# Mutating a minibinder against cytochrome c4

The target is bacterial cytochrome c4.

Target sequence: MSVRKAAAKLRIGTLGAAVLLGMSSVQALAAGDVQAGKAQSIVCSSCHGQDGASAIDPSYPQLAGQNERYLARQLKMFQSGERDVALMTAQLIGKSNQDLDDLAAYYASLPAKAAKATGSDTEIALAQRIYKGGIAEKGVAACSSCHGPNGAGNAQAGFPRVSGQSSAYTAAQLIAYREGNRKSDEVFGGMMRGVSKGLSDREIVALSDYISGLN

Starting binder sequence: MSKEKEKRYDKALDLFISLLEANGLPSDDRVLMALIAKEFIRALAEATDEEEKKELKEAFKEVMEAYAKGNEEMEKALKKIVKEIEKKFK

Structure prediction before any mutation:
């Protein structure tokens, strides 16, 4: 009973303002078919939301506006088990590479949403300093060097969008990278483990909150 | 938040995270619990009404108990930790 009242008082729906983007995106190198992906997305939307941005559980990521090449790669890694998340692997059984490319194209075409950071000015400043400048003495590289100053990622390089992502999901991934539990990172030489290994719990909490509010 | 309220928030959040570490809780549980707890801690730091504070403290306890449900070691640790945090917001 009090849990539901707590949820209401915490405004669990700390929804960021929706970013309304025109249809001016450049799609010259997309491998997938957006309409075919939309047709296949019905099952996915039961967890990730109809708009790809309103997942039913805060531990499930926003897919809307994610970089298409990154998303296609992750779907294939889930399907193969290289990224070991049994729930996602099960959802992708029997899908062809083209099906996965189509799903990636569809979700990449949807507008991303941002939340609102809820930390103190000190907490936000800490996260911003790390995001933009890293922590050289701890071997933590600046997040912005790969993910961009606004967290949009790099579609050409395949670096994912992180801006607007659920703080719970971001935190879980940073912990998994730091602890070596996201094994698929080894395909890229442990890049994210290397970046995140020096992060403390406090820094991960601050970054996850800050990143959810980037736009 | 005022600077005074932000200092209370920051100190309480730092204490919460430190107590989770001191009790040896798993790292992913520590960080996820901290993300949940920070919302209650922020609300407690901003609350000026004693009835609101009482409701927030009860909700904080219940949410942490729900998170730890089925894990006796975590339940015992969280009961102590939540009590220590509540003392910061008399």
């Amino acid at each position: 009973m009090s849990v539901r009242k707590a949820a209401a008082k915490l405004r669990i729906g700390t929804l960021g303002a929706a970013v309304l983007l025109g249809m001016s995106s450049v799609q010259a190198l997309a491998a997938g078919d957006v309409q075919a992906g939309k047709a296949q997305s019905i099952v996915c939307s039961s967890c990730h939301g109809q708009d790809g941005a309103s997942a039913i559980d805060p531990s499930y990521p926003q897919l809307a506006g994610q970089n298409e090449r990154y998303l296609a790669r992750q779907l294939k890694m889930f399907q193969s088990g290289e990224r070991d998340v049994a729930l996602m692997t099960a959802q992708l059984i029997g899908k062809s590479n083209q099906d996965l490319d189509d799903l990636a194209a569809y979700y990449a075409s949807l507008p991303a949403k941002a939340a609102k950071a809820t930390g103190s000015d000190t907490e936000i400043a800490l996260a911003q300093r790390i995001y933009k400048g890293g922590i050289a003495e701890k071997g933590v590289a600046a997040c912005s060097s790969c993910h961009g100053p606004n967290g949009a990622g790099n579609a050409q390089a395949g670096f994912p969008r992180v801006s607007g992502q659920s703080s719970a999901y971001t935190a879980a991934q940073l912990i998994a990278y730091r602890e070596g539990n996201r094994k698929s990172d080894e395909v890229f030489g442990g890049m994210m483990r290397g970046v995140s290994k020096g992060l403390s719990d406090r820094e991960i909490v601050a970054l996850s909150d800050y990143i959810s509010g980037l736009n | 938040m005022s600077k005074e309220k932000e200092k209370r928030y920051d100190k309480a959040l730092d204490l919460f995270i430190s107590l989770l570490e001191a009790n040896g809780l798993p790292s992913d549980d520590r960080v996820l619990m901290a993300l949940i707890a920070k919302e209650f801690i922020r609300a407690l730091a901003e609350a000026t009404d004693e009835e609101e504070k009482k409701e927030l403290k009860e909700a904080f306890k219940e949410v942490m108990e729900a998170y730890a449900k089925g894990n006796e070691e975590m339940e015992k640790a969280l009961k102590k930790i939540v009590k220590e945090i509540e003392k910061k917001f008399k």

All structures and effects on binding described here are computed predictions, not laboratory measurements.

## Helices 1 and 2 against the target

Step 1 makes D10T in the starting binder, which serves as the template until a variant outdoes it. Predicted affinity falls. On binder helix 1, D10 hydrogen-bonds to target S120 and forms a salt bridge with target R202, whereas threonine only grazes R202. The neutral side chain probably cannot stand in for a carboxylate that serves both partners, and the mutation is dropped.

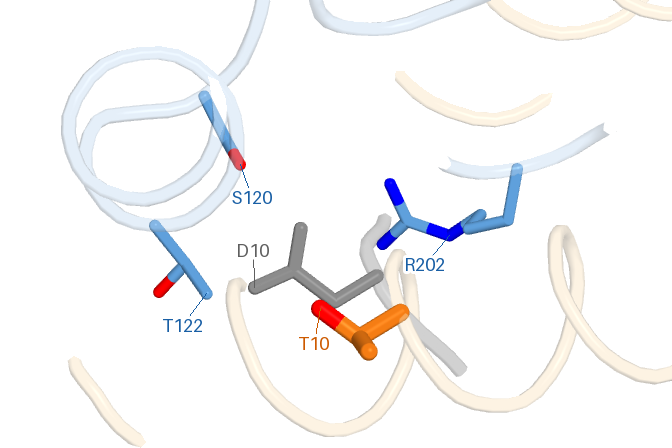
Binder D10T with target S120, T122 and R202, showing the old side chain in gray, the new one in orange and target residues in blue. These views use one predicted model apiece and draw its polar contacts as dashes; some don't hold up in repeat predictions, and the text doesn't count them.

Step 2 combines E6K, K38M and E62K, for a large predicted loss. In the template, E6 lies against target S120 and D121, K38 on helix 2 pairs with target E123 and D209, and E62 on helix 3 has no lasting contact. The variant cannot be placed reliably on the target. Removing a positive charge from between two acids is a plausible cost, but the three mutations are not separated here. None is kept.

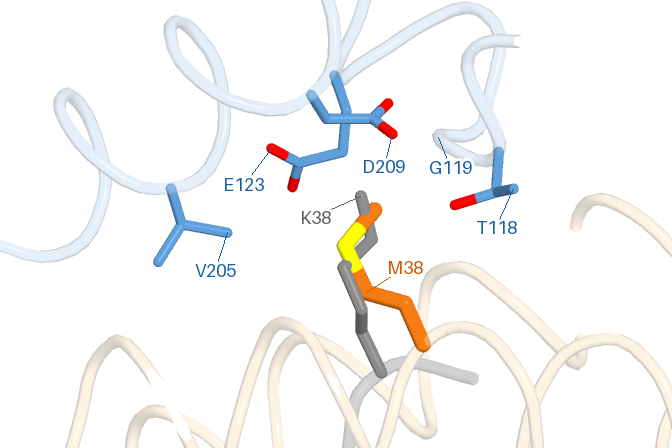
Binder K38M among target T118, G119, E123, V205 and D209.

Step 3 makes V31Y, and the modelled interface deteriorates sharply. V31 on binder helix 2 rests against target I175 and D201. With tyrosine there, no dependable binding arrangement emerges, perhaps because the ring is too large for the space that valine fills. The template keeps V31.

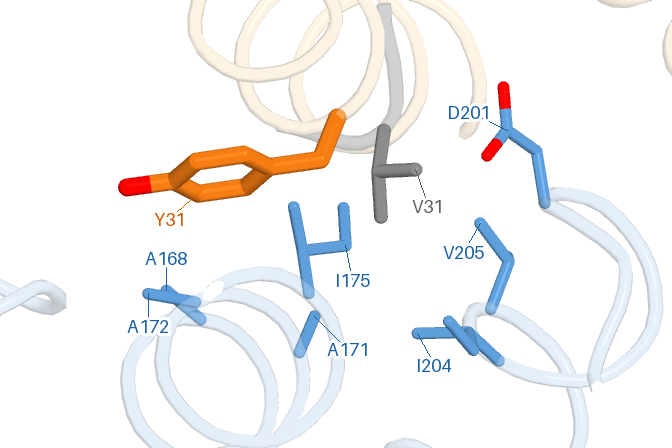
Binder V31Y with surrounding target residues, including A171, I175, D201 and V205.

Step 4 brings together Y9Q, F40N and E55H, and the predicted effect is strongly negative. Of these binder residues, only Y9 steadily touches the target, leaning on its S120 and hydrogen-bonding to its E123. The variant's placement is too uncertain to give new contacts. Losing the tyrosine could matter, as could a polar replacement for F40 that unsettles helix 2. The set is discarded.

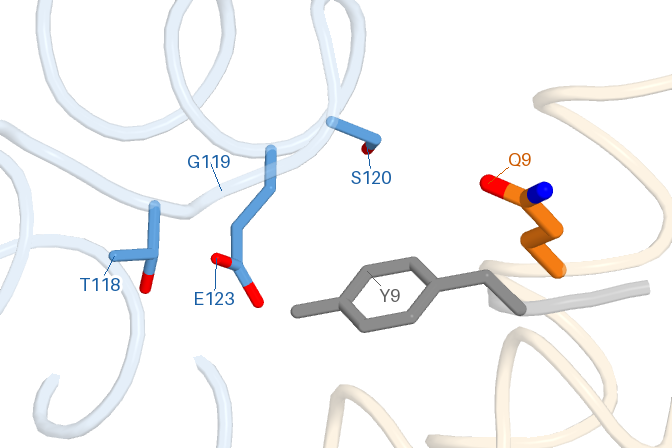
Binder Y9Q beside target T118, G119, S120 and E123.

In step 5, L13E, V31N and L35Y together are predicted to be severely damaging. The template sets L13 against target R202, V31 against target I175 and D201, and L35 against target S167 and V205. Adding charge, polarity and bulk to this nonpolar face may spoil its fit, although the variant yields no trustworthy complex in which to check. The template is unchanged.

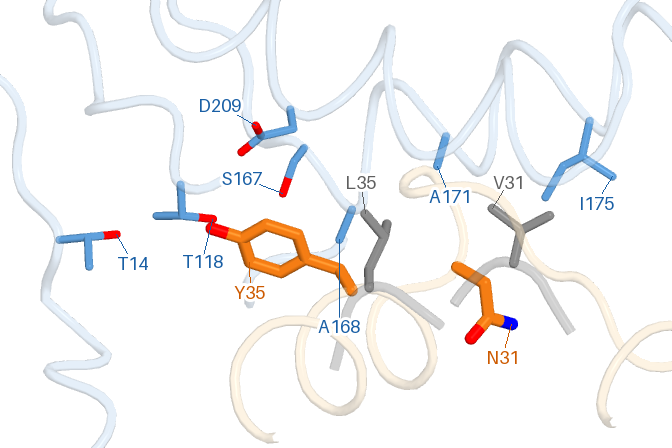
Binder L35Y and V31N, with the variant laid onto the earlier design's pose, near target S167, A168, A171 and I175.

Step 6 takes E6K alone, and predicted affinity falls steeply. Binder E6 sits close to the like charge of target D121, yet it also hydrogen-bonds to that residue's backbone and lies against both it and target S120. Lysine exchanges all this for a salt bridge with D121. The backbone bond and close fit appear to be worth more than the charge pair, so E6 stays. This mutation could also account for much of the loss in step 2.

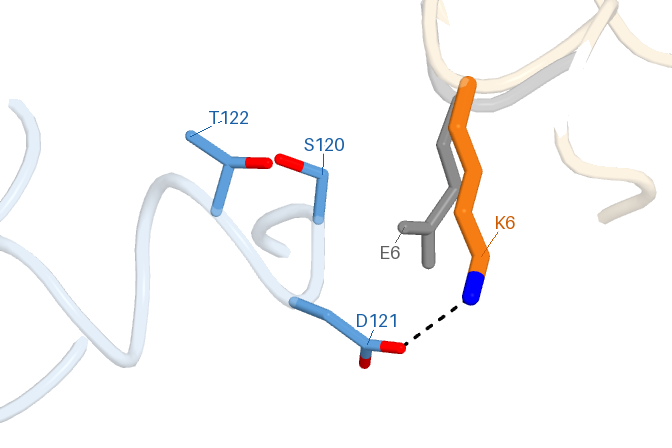
Binder E6K next to target S120, D121 and T122.

## Around target A168, D201 and R202

Step 7 makes L32Q, and predicted affinity rises. L32 on binder helix 2 rests on target A168. Glutamine preserves that contact and adds a hydrogen bond to the A168 backbone, which a leucine side chain cannot make and which probably explains the gain. The L32Q variant becomes the template.

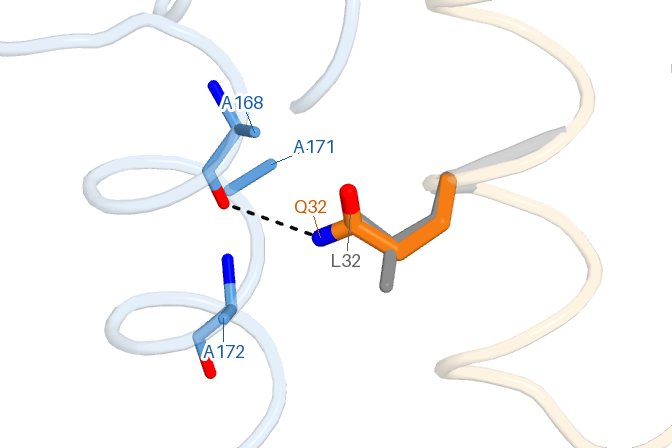
Binder L32Q facing target A168, A171 and A172.

Step 8 combines E6H, D14K and Q32F, with a strongly negative predicted effect. H6 retains the glutamate's packing and backbone bond. K14, however, puts a positive charge beside target R202, where D14 makes a salt bridge. F32 touches target A168 and A172 but gives up the glutamine's hydrogen bond. Either lost polar interaction could contribute, and none of the mutations is carried forward.

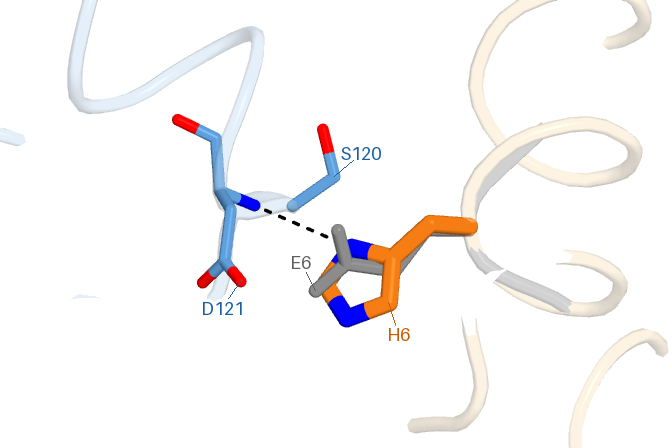
Binder E6H by target S120 and D121, with the old binder laid onto the new pose.

Step 9, E21R, is predicted to be tolerated, with no clear change in affinity. E21 on binder helix 1 lies near the like charge of target D201, and arginine turns that encounter into a salt bridge. The contacts do not explain why this brings no benefit, though surface charge pairs often yield little because water competes for both partners. The template stays as it is.

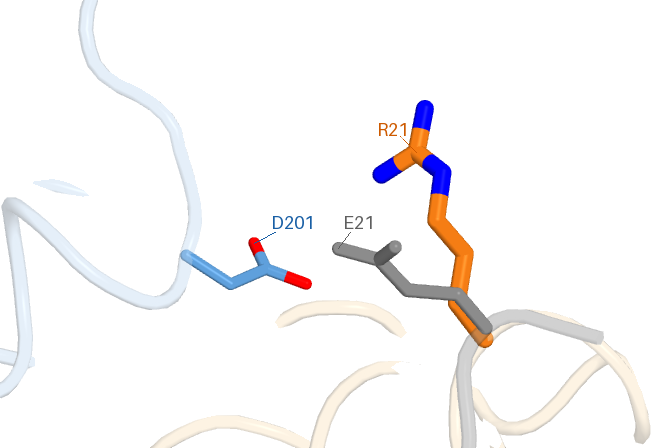
Binder E21R and target D201.

Step 10 makes V31I, and the result is a predicted loss. Isoleucine keeps the valine's contacts with target I175 and D201 and also reaches target A171 and I204. Meanwhile, binder Q32 loses its hold on target A168, hydrogen bond included, and binder L35 shifts from target S167 to A168. Even one extra carbon seems to displace the neighbours, which fits the larger loss with tyrosine. Valine is retained.

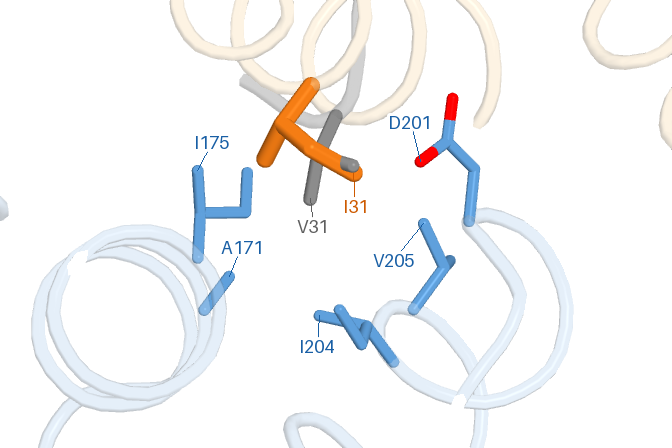
Binder V31I among target A171, I175, D201, I204 and V205.

With I85V in step 11, predicted affinity holds about level. Position 85 is on binder helix 4, and neither side chain has a persistent contact with the target. Binder Y9 loses its packing against target E123, apparently at little cost. The mutation is not adopted.

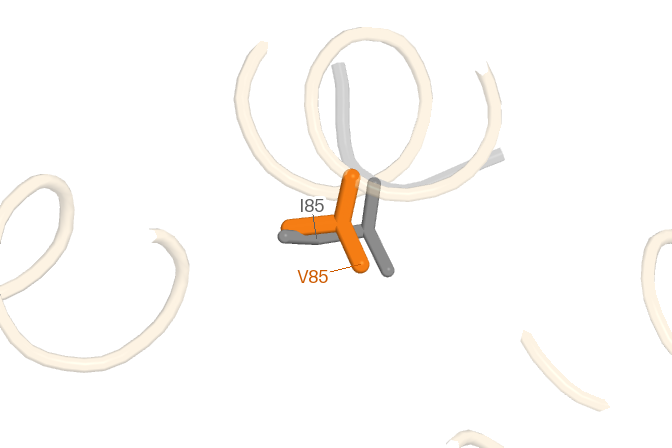
Binder I85V, with no target residue close enough to be drawn.

Step 12 introduces I17R, and the modelled interface deteriorates. I17 on binder helix 1 offers target R202 an uncharged surface to lie on. Arginine still touches R202 but brings a like charge, and R202 loses both its salbridge partner, binder D14, and its contact with binder L13. New hydrogen bonds from binder S27 to target R178 and D201 do not appear to compensate. I17 stays.

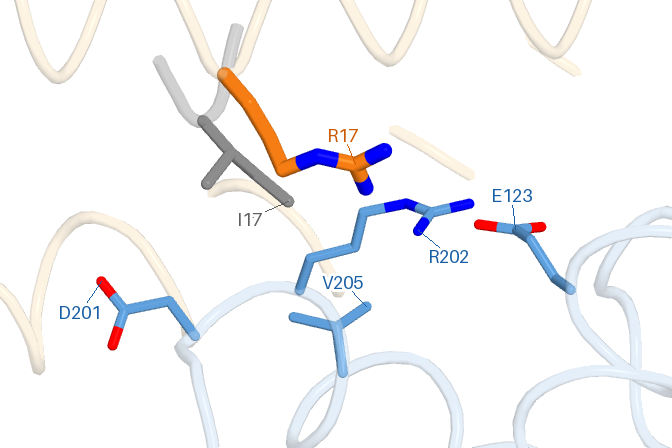
Binder I17R near target E123, D201, R202 and V205.

Step 13 joins I17Q, E21R and D28W, and predicted affinity falls sharply. Q17 only skims target D201, R202 and V205, and binder L13 again parts from R202. R21 finds no steady partner, while W28 settles on target A172, which D28 hardly reaches. Since E21R alone is neutral, weaker packing around R202 is a reasonable suspect, but the bulky tryptophan cannot be cleared. The set is dropped.

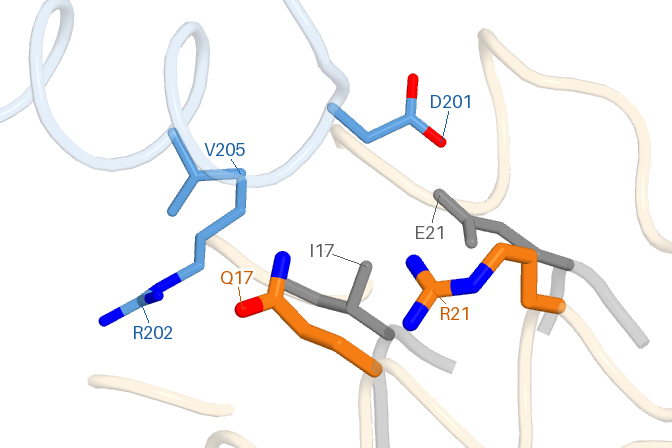
Binder I17Q and E21R with target D201, R202 and V205.

Step 14 makes L13Y, and the predicted effect is negative. The leucine on binder helix 1 lies against target R202, whereas tyrosine rests on target E123 and V205 instead. Binder D10 and V31 pick up contacts, but these seem not to repay the support lost at R202. The template keeps leucine.

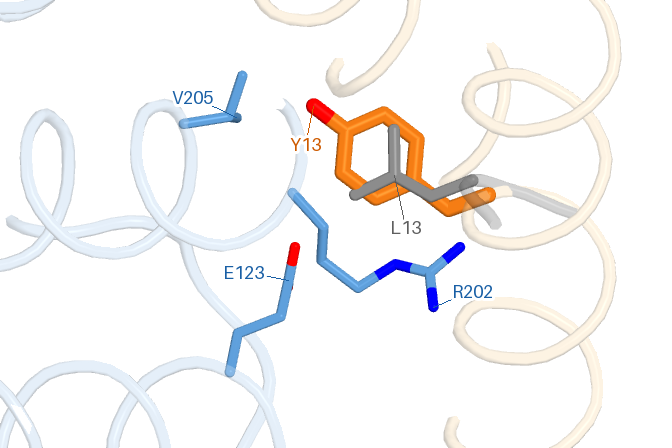
Binder L13Y beside target E123, R202 and V205.

## Along helix 2 and the adjoining face of helix 1

Step 15 combines E21R, A22E and D28Y, and the modelled interface improves. Y28, early in binder helix 2, lies against target A172, where aspartate makes only glancing contact. Neither R21 nor E22 engages the target steadily, though the like charge near target D201 is gone. Binder V31 gains contact with target A171 and V205, while binder L35 leaves V205.

A ring covering a small alanine is an appealing explanation, but no variant isolates D28Y, and tryptophan reaches the same residue in the losing set of step 13. All three mutations enter the template.

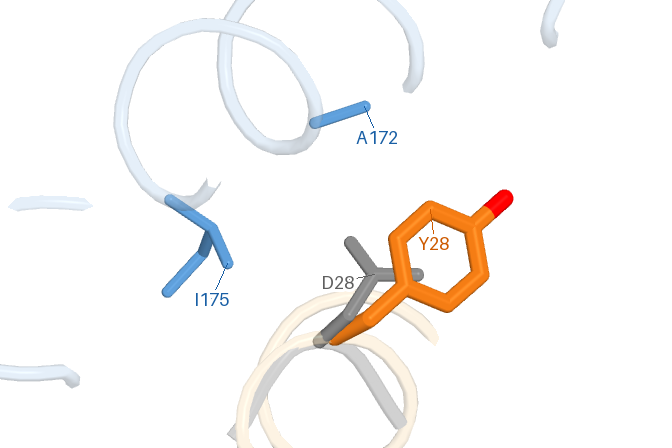
Binder D28Y with target A172 and I175.

Step 16 makes M1R, K38S and R42L, for a large predicted loss. Serine lacks both the reach and the charge of binder K38, which hydrogen-bonds to target T118 and forms salt bridges with target E123 and D209. L42 touches target S120 in place of the arginine's bond to the T118 backbone, and R1 loses the methionine's contact with S120. Binder Y9 and D10 also lose hydrogen bonds. The unravelling of this polar network is the likely cause, with no single mutation shown to be responsible, and the template stands.

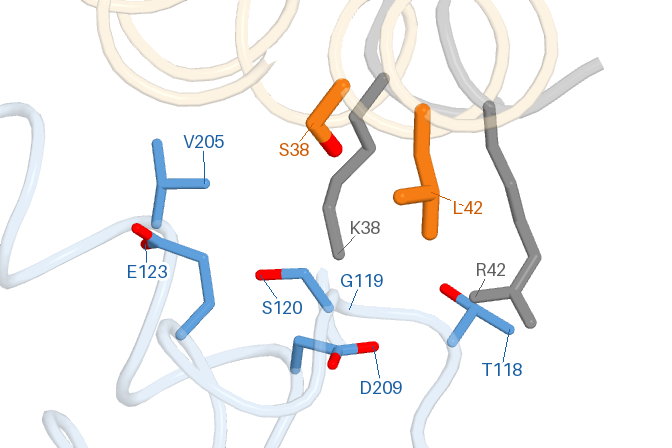
Binder K38S and R42L near target T118, S120, E123 and D209.

In step 17, S27Q, R30Y and E39L are predicted to be highly damaging. All lie on binder helix 2. Q27 trades the serine's contact with target I175 for a hydrogen bond to target D201. Y30 also hydrogen-bonds to D201, but the arginine's salt bridge to it is gone. L39 still touches target T118 without the glutamate's hydrogen bond. Neutral contacts may be poor substitutes for these charged side chains, though the individual costs are unknown. None is kept.

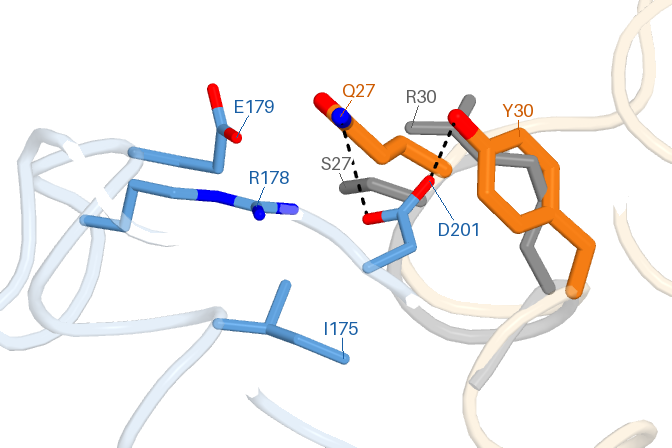
Binder S27Q and R30Y facing target I175, R178, E179 and D201.

Step 18 makes L13Q, and predicted affinity falls by a wide margin. Glutamine leaves target R202 and hydrogen-bonds to target E123, while binder K38 loses its salt bridge with target D209. As with tyrosine, the side chain abandons R202, and here it may also disturb the nearby charge pairs. L13 stays in the template.

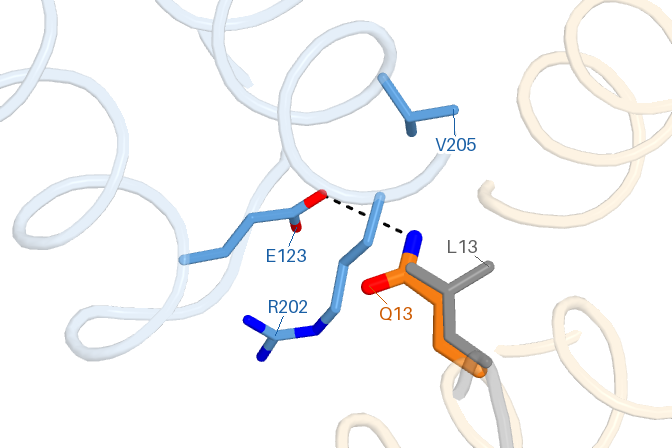
Binder L13Q among target E123, R202 and V205.

## The whole interface

The best design is the template from step 15, carrying E21R, A22E, D28Y and L32Q. It shows a large predicted gain over the starting binder, and its interface is modelled with confidence.

Final binder sequence: MSKEKEKRYDKALDLFISLLRENGLPSYDRVQMALIAKEFIRALAEATDEEEKKELKEAFKEVMEAYAKGNEEMEKALKKIVKEIEKKFK

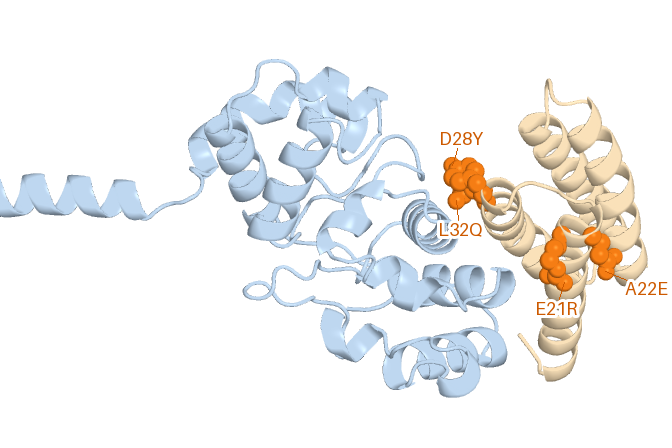
The whole final complex, with the target in pale blue, the binder in pale orange and side chains that differ from the start as orange spheres.

On binder helix 1, the predictions favor surrounding target R202 with acids at positions 10 and 14 and aliphatic side chains at 13 and 17. They prefer glutamate to lysine at position 6, where it bonds to the backbone of target D121. Y9 adds a hydrogen bond to target E123, although its value is not tested alone.

On helix 2, they favor a compact valine at 31 against target I175 and a glutamine at 32 that reaches the backbone of target A168. Evidence from combined mutations also supports tyrosine at 28 over target A172, leucine at 35, positive charges at 30 and 38 facing target D201, E123 and D209, and hydrogen-bonding side chains at 39 and 42 beside target T118.

The changes to avoid, by these predictions, are positive charge next to target R202, extra bulk at binder position 31, and polar replacements for binder L13 or I17. A new salt bridge or a wider contact is not enough to raise predicted affinity, particularly when it costs a hydrogen bond to the target's backbone.